Designing an antibody against a YoeB surface

A surface that mixes charged and hydrophobic groups poses a chemical problem: a binder must cover the nonpolar patches while supplying partners for the polar groups it takes out of water. The target here was the putative mRNA interferase YoeB from Bacteroidota, and the binder was an antibody Fv. All structures and effects on binding described below came from computer prediction, and none was measured in a laboratory.

Target sequence: MEVVYKEKALKDLLYWKKSGDLNAQHKISKLVYDIQLHPKTGLGKPEELKYELSGLWSRKIDKKNRLIYEIHKDCIHILSMLGHYSDK

Starting antibody: VH: EVQLVQSGAEVKKPGESLKISCKGSGYGFSKATIGWVRQMPGKGLEWMGIIILRLDYTRYSPSFQGQVTISADKSISTAYLQWSSLKASDTAMYYCARISDDDDPTAYAIWGQGTMVTVSS VL: DIQMTQSPSTLSASVGDRVTITCRASQSDDDYLAWYQQRPGKAPKLLIYKASTLQSGVPSRFSGSGSGTEFTLTISSLQPDDFATYYCQHSDENSPEITFGQGTKVEIK

Predicted starting complex, target first:
Amino acid sequence: MEVVYKEKALKDLLYWKKSGDLNAQHKISKLVYDIQLHPKTGLGKPEELKYELSGLWSRKIDKKNRLIYEIHKDCIHILSMLGHYSDK
Amino acid sequence: EVQLVQSGAEVKKPGESLKISCKGSGYGFSKATIGWVRQMPGKGLEWMGIIILRLDYTRYSPSFQGQVTISADKSISTAYLQWSSLKASDTAMYYCARISDDDDPTAYAIWGQGTMVTVSS
Amino acid sequence: DIQMTQSPSTLSASVGDRVTITCRASQSDDDYLAWYQQRPGKAPKLLIYKASTLQSGVPSRFSGSGSGTEFTLTISSLQPDDFATYYCQHSDENSPEITFGQGTKVEIK
Repeated sequence: MEVVYKEKALKDLLYWKKSGDLNAQHKISKLVYDIQLHPKTGLGKPEELKYELSGLWSRKIDKKNRLIYEIHKDCIHILSMLGHYSDK
Repeated sequence: EVQLVQSGAEVKKPGESLKISCKGSGYGFSKATIGWVRQMPGKGLEWMGIIILRLDYTRYSPSFQGQVTISADKSISTAYLQWSSLKASDTAMYYCARISDDDDPTAYAIWGQGTMVTVSS
Repeated sequence: DIQMTQSPSTLSASVGDRVTITCRASQSDDDYLAWYQQRPGKAPKLLIYKASTLQSGVPSRFSGSGSGTEFTLTISSLQPDDFATYYCQHSDENSPEITFGQGTKVEIK
């Protein structure tokens, strides 16, 4: 499946690159690859989100960070990979 | 302490464009979910959609999909509602509202004062 | 798609009356139901969320109850400031959509 990084996800990639957190960067790469193979199962405890986030999916990057994505017919949209959507 | 302040009333003609604003004060705007609600004169409340600022992601009511654009500029803590071509039927009060209670992700605890939009020939 | 029906549409009451407004869902779902008050010329104000939780700063004469398909807002002793229109709001766990009831106008008798 094709992967499309949305505007916030592109900013988050830049953040991770500048951060020097190689473990997070490696984890993100593994998660994106895994999502392409099986969008609803696999690495990072896949979770379908609810209410205002309904239709979106989550994978765990680390304790504080989640990869948020949307599954489309022919592609995956990566929305965010920094922070936790339920914070505050 | 969190407040939403909307732009002033608008009088427009059919076919004109319009962008109204909803400015947040207090901290936490960049992580907020901001909704827009229409109230036609003498009528009830209608949910138009939301912007989830944490994700830069918008959701629309099916009734409003393609009719308006919801956007935001986080650098100035402002959400927007925009029409490319107004109709007389767009005459209404427009409210922005914010979810501030993590315990209920759907209830709007903070409301702007409203923006009256009048579209007439 | 869940439809919300409020009753009554209009109600005449006097100061001191007990007022009950009902909101009915077309399907039983969850308890994310909220109640709003809107005074003439003012923005809506959240009164109750999660069917029965009173919002901070709202007087205790307001209460909410119900679950499943039927929810009620009760004003135990109507005050002059309570003459307003009241809306219920329902949310579906599996949709970002929010549905408002059509409103109940409480008028002075």

Residues are numbered sequentially along each chain, without an antibody numbering scheme. Each candidate was compared with the parent sequence, meaning the best design up to that point.

1. Heavy-chain Y57F/light-chain Y32W had a neutral predicted effect, and the parent sequence stayed. In CDR-H2, Tyr57 had packed against target Leu56, Glu70 and Leu79 and hydrogen-bonded to Glu70. Phenylalanine kept only the leucine contacts. In CDR-L1, Trp32 still lay against target Tyr51 and added a hydrogen bond to it, while heavy-chain Arg54 gained one to the target Asp87 backbone. These gains may have offset the loss.

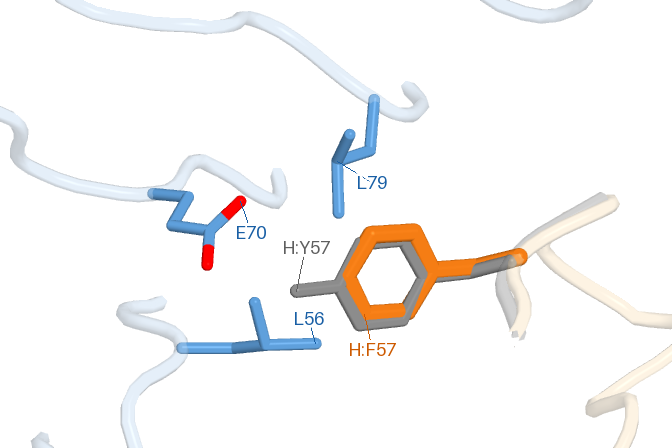
Heavy-chain Y57F beside target Leu56, Glu70 and Leu79, with the old side chain gray, the new one orange and target residues blue. The close-ups each come from a single predicted structure, whose polar contacts are dashed; the description keeps to bonds found in a majority of the models.

2. For heavy-chain R59G/light-chain Y32I, the predicted effect was strongly negative. Arg59 in CDR-H2 had hydrogen-bonded to the backbone of target Glu52 and Ser54, and Tyr32 had rested against target Tyr51. The candidate could not be placed reliably on the target. Losing either the arginine's hydrogen-bond donors or the aromatic ring could have been responsible.

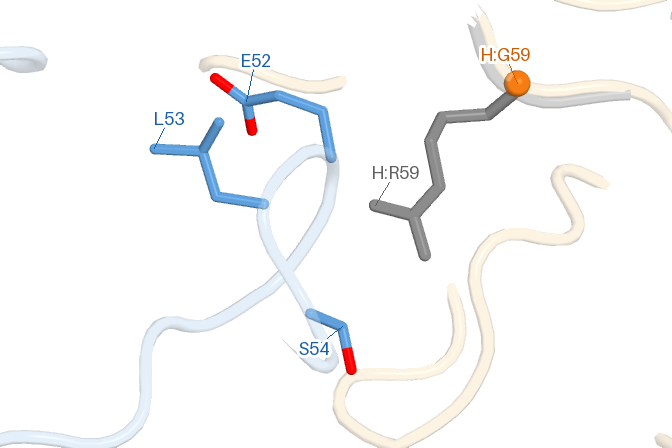
Heavy-chain R59G laid onto the parent's pose, near target Glu52, Leu53 and Ser54.

3. Heavy-chain L55R alone produced a large negative predicted effect. Leu55 in CDR-H2 had packed against Ile68 on a target strand, and with arginine no dependable binding mode emerged. A long, charged side chain was probably a poor match for this hydrophobic spot.

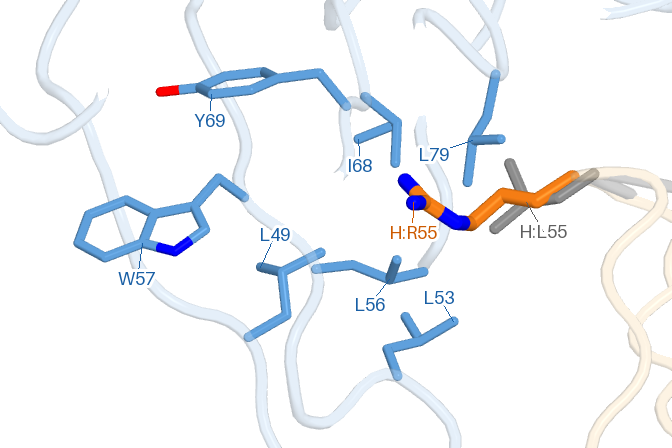
Heavy-chain L55R superimposed on the parent's pose, near target Leu53, Leu56, Ile68 and Leu79.

4. The predicted effect of heavy-chain R54K/R59M was strongly negative. Both CDR-H2 arginines had bonded to target backbone, Arg54 at His84 and Arg59 at Glu52 and Ser54, and the candidate's position on the target was uncertain. Lysine keeps the charge but lacks arginine's flat array of donors, and methionine offers neither. Either mutation might have mattered.

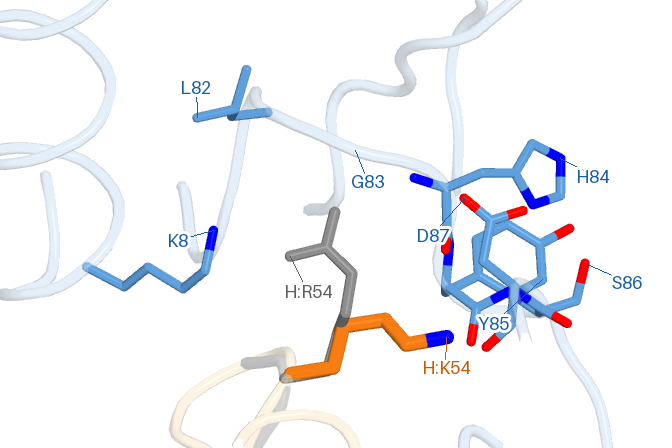
Heavy-chain R54K laid onto the parent's pose, near target His84, Tyr85 and Asp87.

5. With heavy-chain K31S/I99L, the predicted effect was positive, and this candidate became the parent sequence. Position 31 in CDR-H1 only grazed target Lys88, before and after. In CDR-H3, Ile99 had made no steady contact, whereas Leu99 packed against target Glu52. The differently branched side chain may have fitted better, and removing a positive charge near Lys88 may also have helped.

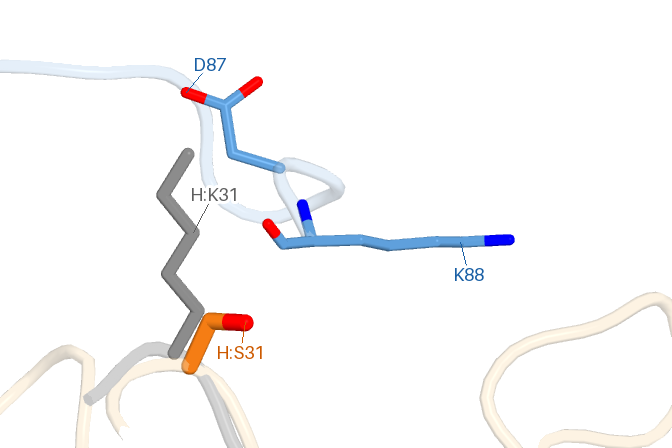
Heavy-chain K31S near target Asp87 and Lys88.

6. Heavy-chain Y57W/D101Y gave a negative predicted effect. Trp57 kept the tyrosine's contacts and added target Leu53. In CDR-H3, Tyr101 touched target Lys88 as the aspartate had, and also hydrogen-bonded to Glu52. However, heavy-chain Leu55 left target Ile68, heavy-chain Arg59 lost its bond to the Glu52 backbone, and a bond to target Ser54 shifted from light-chain Asn94 to Glu93. The larger rings may have displaced their neighbors.

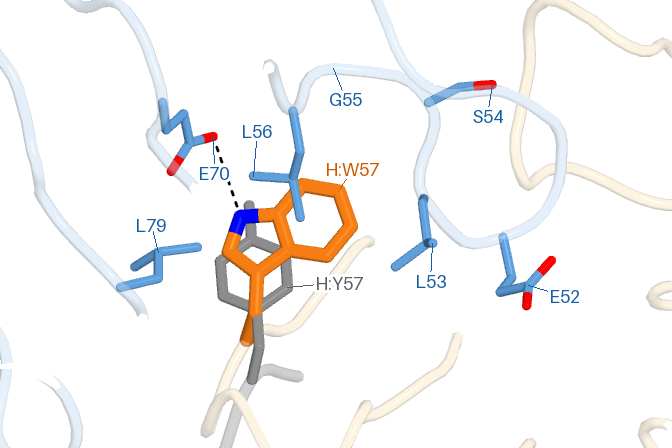
Heavy-chain Y57W among target Leu53, Leu56, Glu70 and Leu79.

7. A large negative predicted effect followed heavy-chain R54M/light-chain Y32F. In this parent sequence, Arg54 lay against target Tyr85 and hydrogen-bonded to its backbone. Methionine packed against His84 and Tyr85 without that bond, while Phe32 preserved the packing against target Tyr51. The lost bond was a plausible cause, although the missing tyrosine hydroxyl could have contributed.

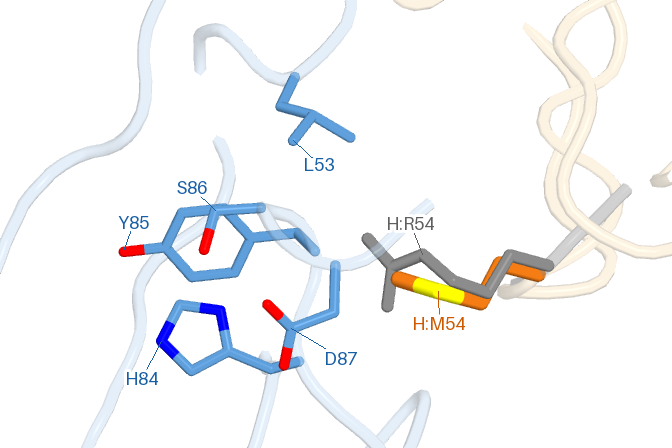
Heavy-chain R54M beside target His84 and Tyr85.

8. Light-chain E93D was negative in its predicted effect. Glu93 in CDR-L3 had packed against target Lys50 and Tyr51, with a salt bridge to Lys50 and a backbone-to-backbone hydrogen bond to Tyr51. Aspartate retained all of these, so the contacts did not explain the result. Its shorter reach may have strained their geometry.

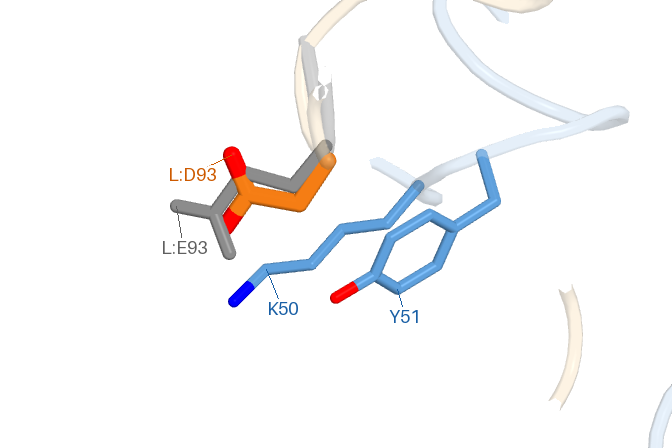
Light-chain E93D beside target Lys50 and Tyr51.

9. Light-chain N94K had a positive predicted effect and was carried forward. The backbone of Asn94 in CDR-L3 had hydrogen-bonded to target Ser54, whereas Lys94 only brushed that residue. No new contact accounted for the improvement.

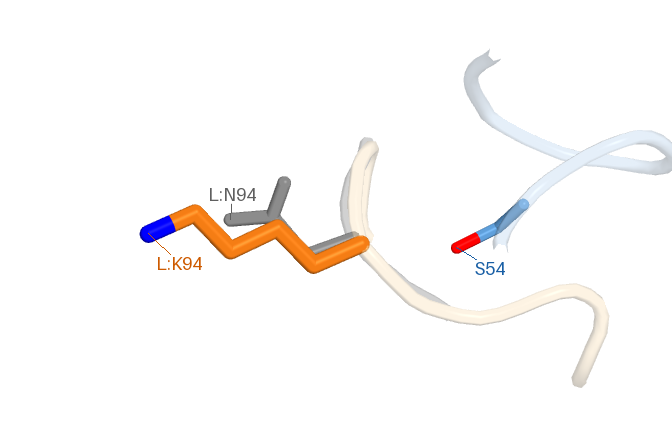
Light-chain N94K near target Ser54.

10. For heavy-chain A107S/light-chain S91G, the predicted effect was positive, and both mutations entered the parent sequence. Position 107 in CDR-H3 had no steady target contact in either form, and Gly91 in CDR-L3 gave up the serine's faint contact with target Tyr51. Meanwhile, heavy-chain Arg54 left target Tyr85 and bonded to the Asp87 backbone. The benefit was probably indirect, perhaps through loop shape.

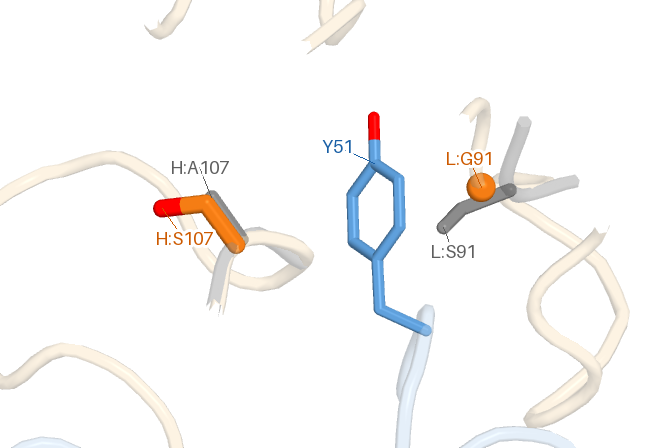
Light-chain S91G and heavy-chain A107S, shown with target Tyr51.

11. Heavy-chain R54Q/light-chain I98R had a negative predicted effect. Gln54 packed against target Tyr85 instead of bonding to the Asp87 backbone. In CDR-L3, Arg98 grazed target Tyr51 and Glu52, where isoleucine had made no steady contact. Light-chain Asp30 and Ser95 lost hydrogen bonds to target Tyr51 and Ser54, respectively, and heavy-chain Asp56 approached the like-charged target Glu7. New packing by heavy-chain Leu55 and Pro105 apparently did not compensate.

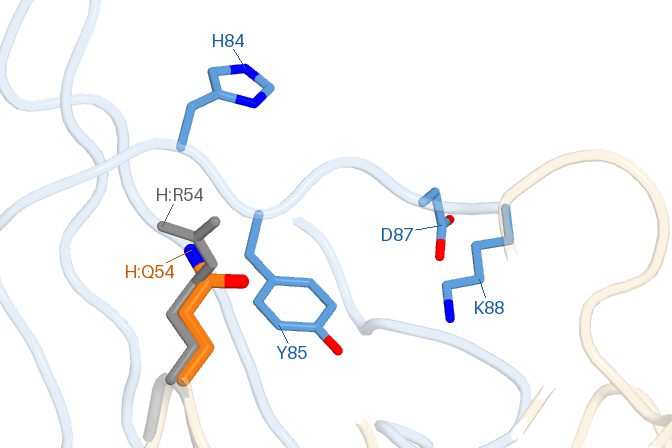
Heavy-chain R54Q near target Tyr85 and Asp87.

12. The predicted effect of heavy-chain R54E/D101P was large and negative. Glu54 lay against target Lys8 and Tyr85 without the bond to Asp87, and Pro101 lost the aspartate's slight contact with target Lys88. Heavy-chain Leu55 also left target Ile68, and heavy-chain Arg59 lost its bond to Glu52. A carboxylate cannot donate to a backbone carbonyl, but proline may also have distorted CDR-H3.

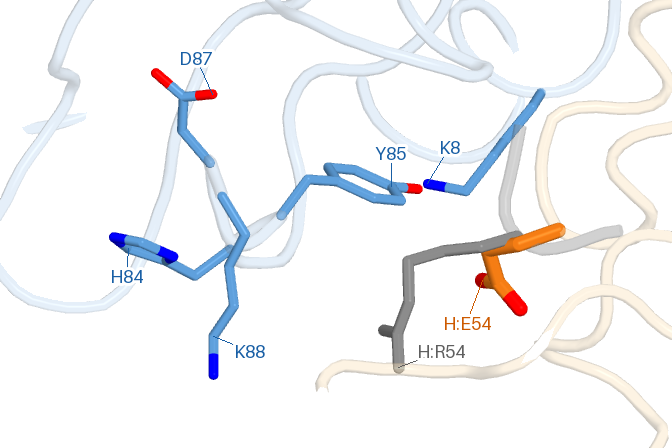
Heavy-chain R54E near target Lys8, Tyr85 and Asp87.

13. Heavy-chain Y57S/light-chain E93Y brought a strongly negative predicted effect. Ser57 scarcely reached target Leu79 and lost the ring's other contacts. Tyr93 kept the packing and the backbone bond but could not form the salt bridge to target Lys50. Heavy-chain Arg54 also lost its bond to target Asp87, although the light-chain Lys94 backbone gained one to Ser54. Both mutations removed interactions, so their shares could not be separated.

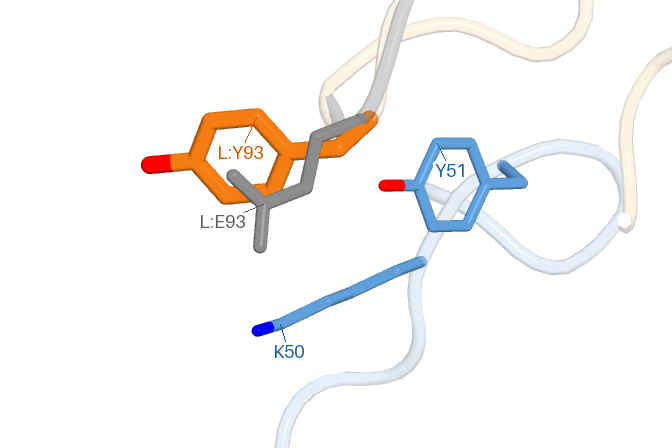
Light-chain E93Y beside target Lys50 and Tyr51.

14. With heavy-chain Y57E alone, the predicted effect was strongly negative. Tyrosine had covered target Leu56 and Leu79 and bonded to Glu70, whereas this candidate had no trustworthy placement. Glutamate presumably suited neither the leucines nor the neighboring negative charge.

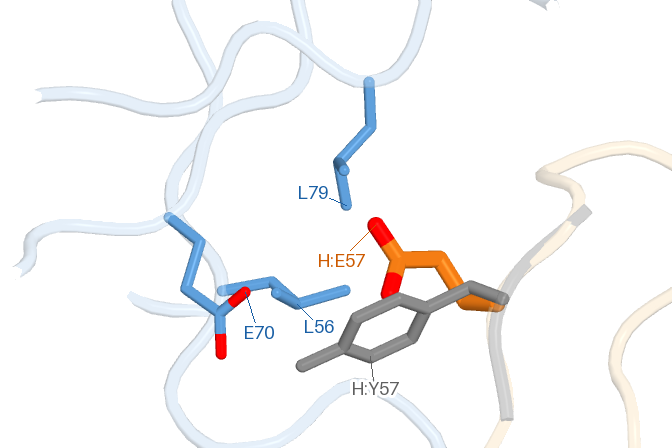
Heavy-chain Y57E overlaid on the parent's pose, with target Leu56, Glu70 and Leu79.

15. Heavy-chain R54Q by itself gave a negative predicted effect. The bond to the target Asp87 backbone again gave way to packing against Tyr85, while heavy-chain Leu55 gained contact with Tyr85 and heavy-chain Pro105 with target Lys88. This isolated mutation suggested that arginine's reach, charge or hydrogen bonding was worth more than the added packing.

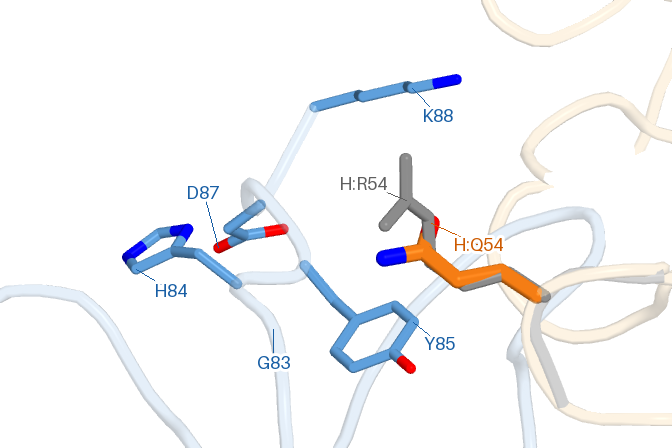
Heavy-chain R54Q with target His84, Tyr85, Asp87 and Lys88.

16. Heavy-chain S31Y/Y57L had a large negative predicted effect. Position 31 made no steady contact as either serine or tyrosine. Leu57 kept target Leu56 but lost Glu70 and Leu79. Heavy-chain Arg54 lost its bond to target Asp87, and the light-chain Lys94 backbone gained one to Ser54. Hydrophobicity alone seemed insufficient at position 57, though Tyr31 could not be ruled out as a cause.

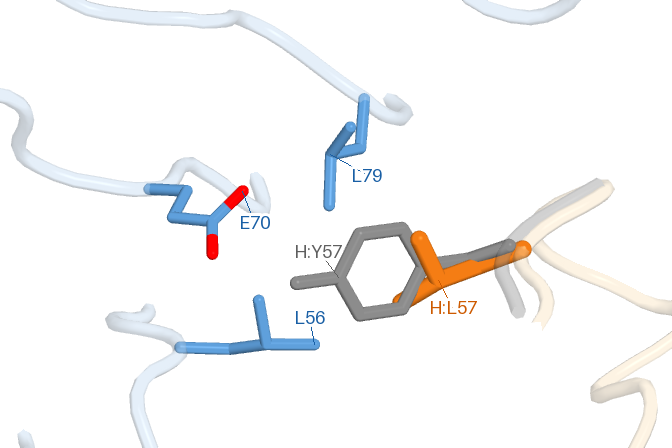
Heavy-chain Y57L near target Leu56, Glu70 and Leu79.

17. For heavy-chain I50F/D56W, both in CDR-H2, the predicted effect was negative. Phe50 packed against target Glu52 as isoleucine had, and Trp56, like the aspartate, only skimmed target Lys8. Heavy-chain Ile52 lost target Leu53 and heavy-chain Arg59 lost its bond to Glu52, although the light-chain Lys94 backbone gained one to target Ser54. The extra bulk may have pushed the loop out of position.

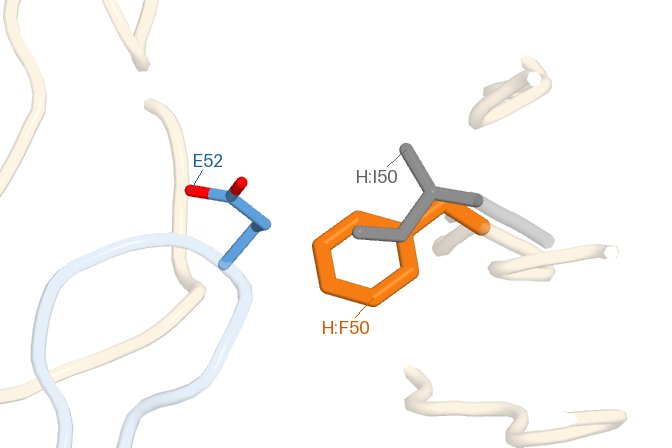
Heavy-chain I50F beside target Glu52.

18. Heavy-chain L55M was negative in its predicted effect. Methionine kept leucine's contact with target Ile68 and added Ser80, so lost contacts were not the explanation. The compact, branched leucine may have fitted better than a flexible chain.

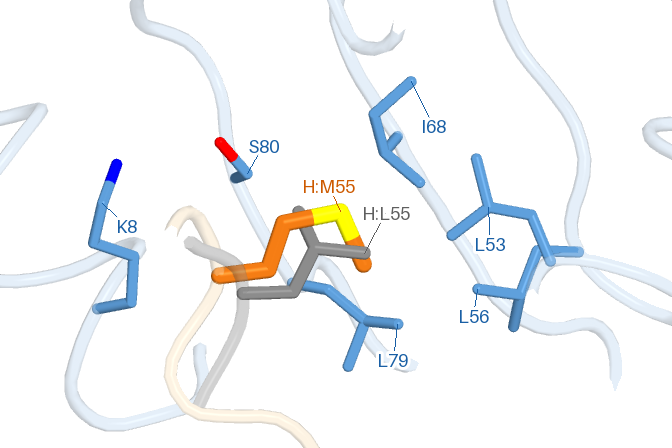
Heavy-chain L55M near target Ile68 and Ser80.

The best design was candidate 10, which carried heavy-chain K31S/I99L/A107S and light-chain S91G/N94K. Its predicted binding was far better than that of the starting antibody, and its interface was modelled with confidence.

Final antibody: VH: EVQLVQSGAEVKKPGESLKISCKGSGYGFSSATIGWVRQMPGKGLEWMGIIILRLDYTRYSPSFQGQVTISADKSISTAYLQWSSLKASDTAMYYCARLSDDDDPTSYAIWGQGTMVTVSS VL: DIQMTQSPSTLSASVGDRVTITCRASQSDDDYLAWYQQRPGKAPKLLIYKASTLQSGVPSRFSGSGSGTEFTLTISSLQPDDFATYYCQHGDEKSPEITFGQGTKVEIK

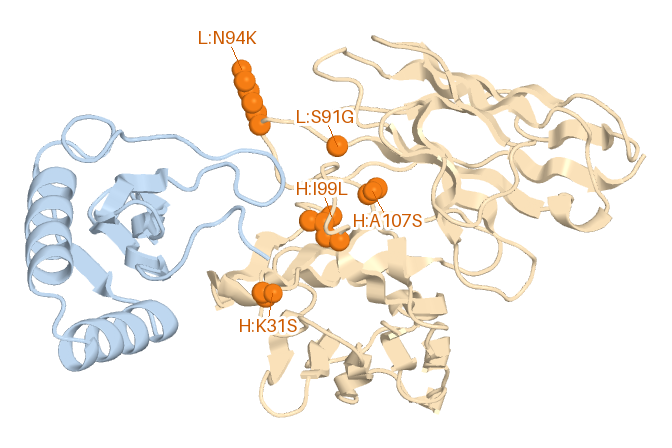
The final complex, with the target pale blue, the antibody pale orange and the side chains that differ from the start as orange spheres.

On the heavy chain, the predictions favored an aromatic ring at position 57, spanning target Leu56 and Leu79, with tyrosine also bonding to Glu70. They favored leucine at 55 against target Ile68, and arginine at 54 to reach the backbone around target Asp87. Arg59 bonded to the backbone of target Glu52 and Ser54, although it was never mutated alone. Aliphatic side chains at 50, 52 and 99 packed against target Glu52.

On the light chain, the predictions favored glutamate at 93 opposite target Lys50. They were also consistent with keeping an aromatic residue at 32 against target Tyr51, which light-chain Asp30 and heavy-chain Pro105 and Thr106 helped to surround.

The predictions disfavored arginine or methionine at heavy-chain 55, a small, aliphatic or acidic residue at heavy-chain 57, replacement of the two CDR-H2 arginines, and bulky pairs of mutations that disturbed existing contacts. The predicted gains came from positions at the margins of the interface, with its main side chains left in place.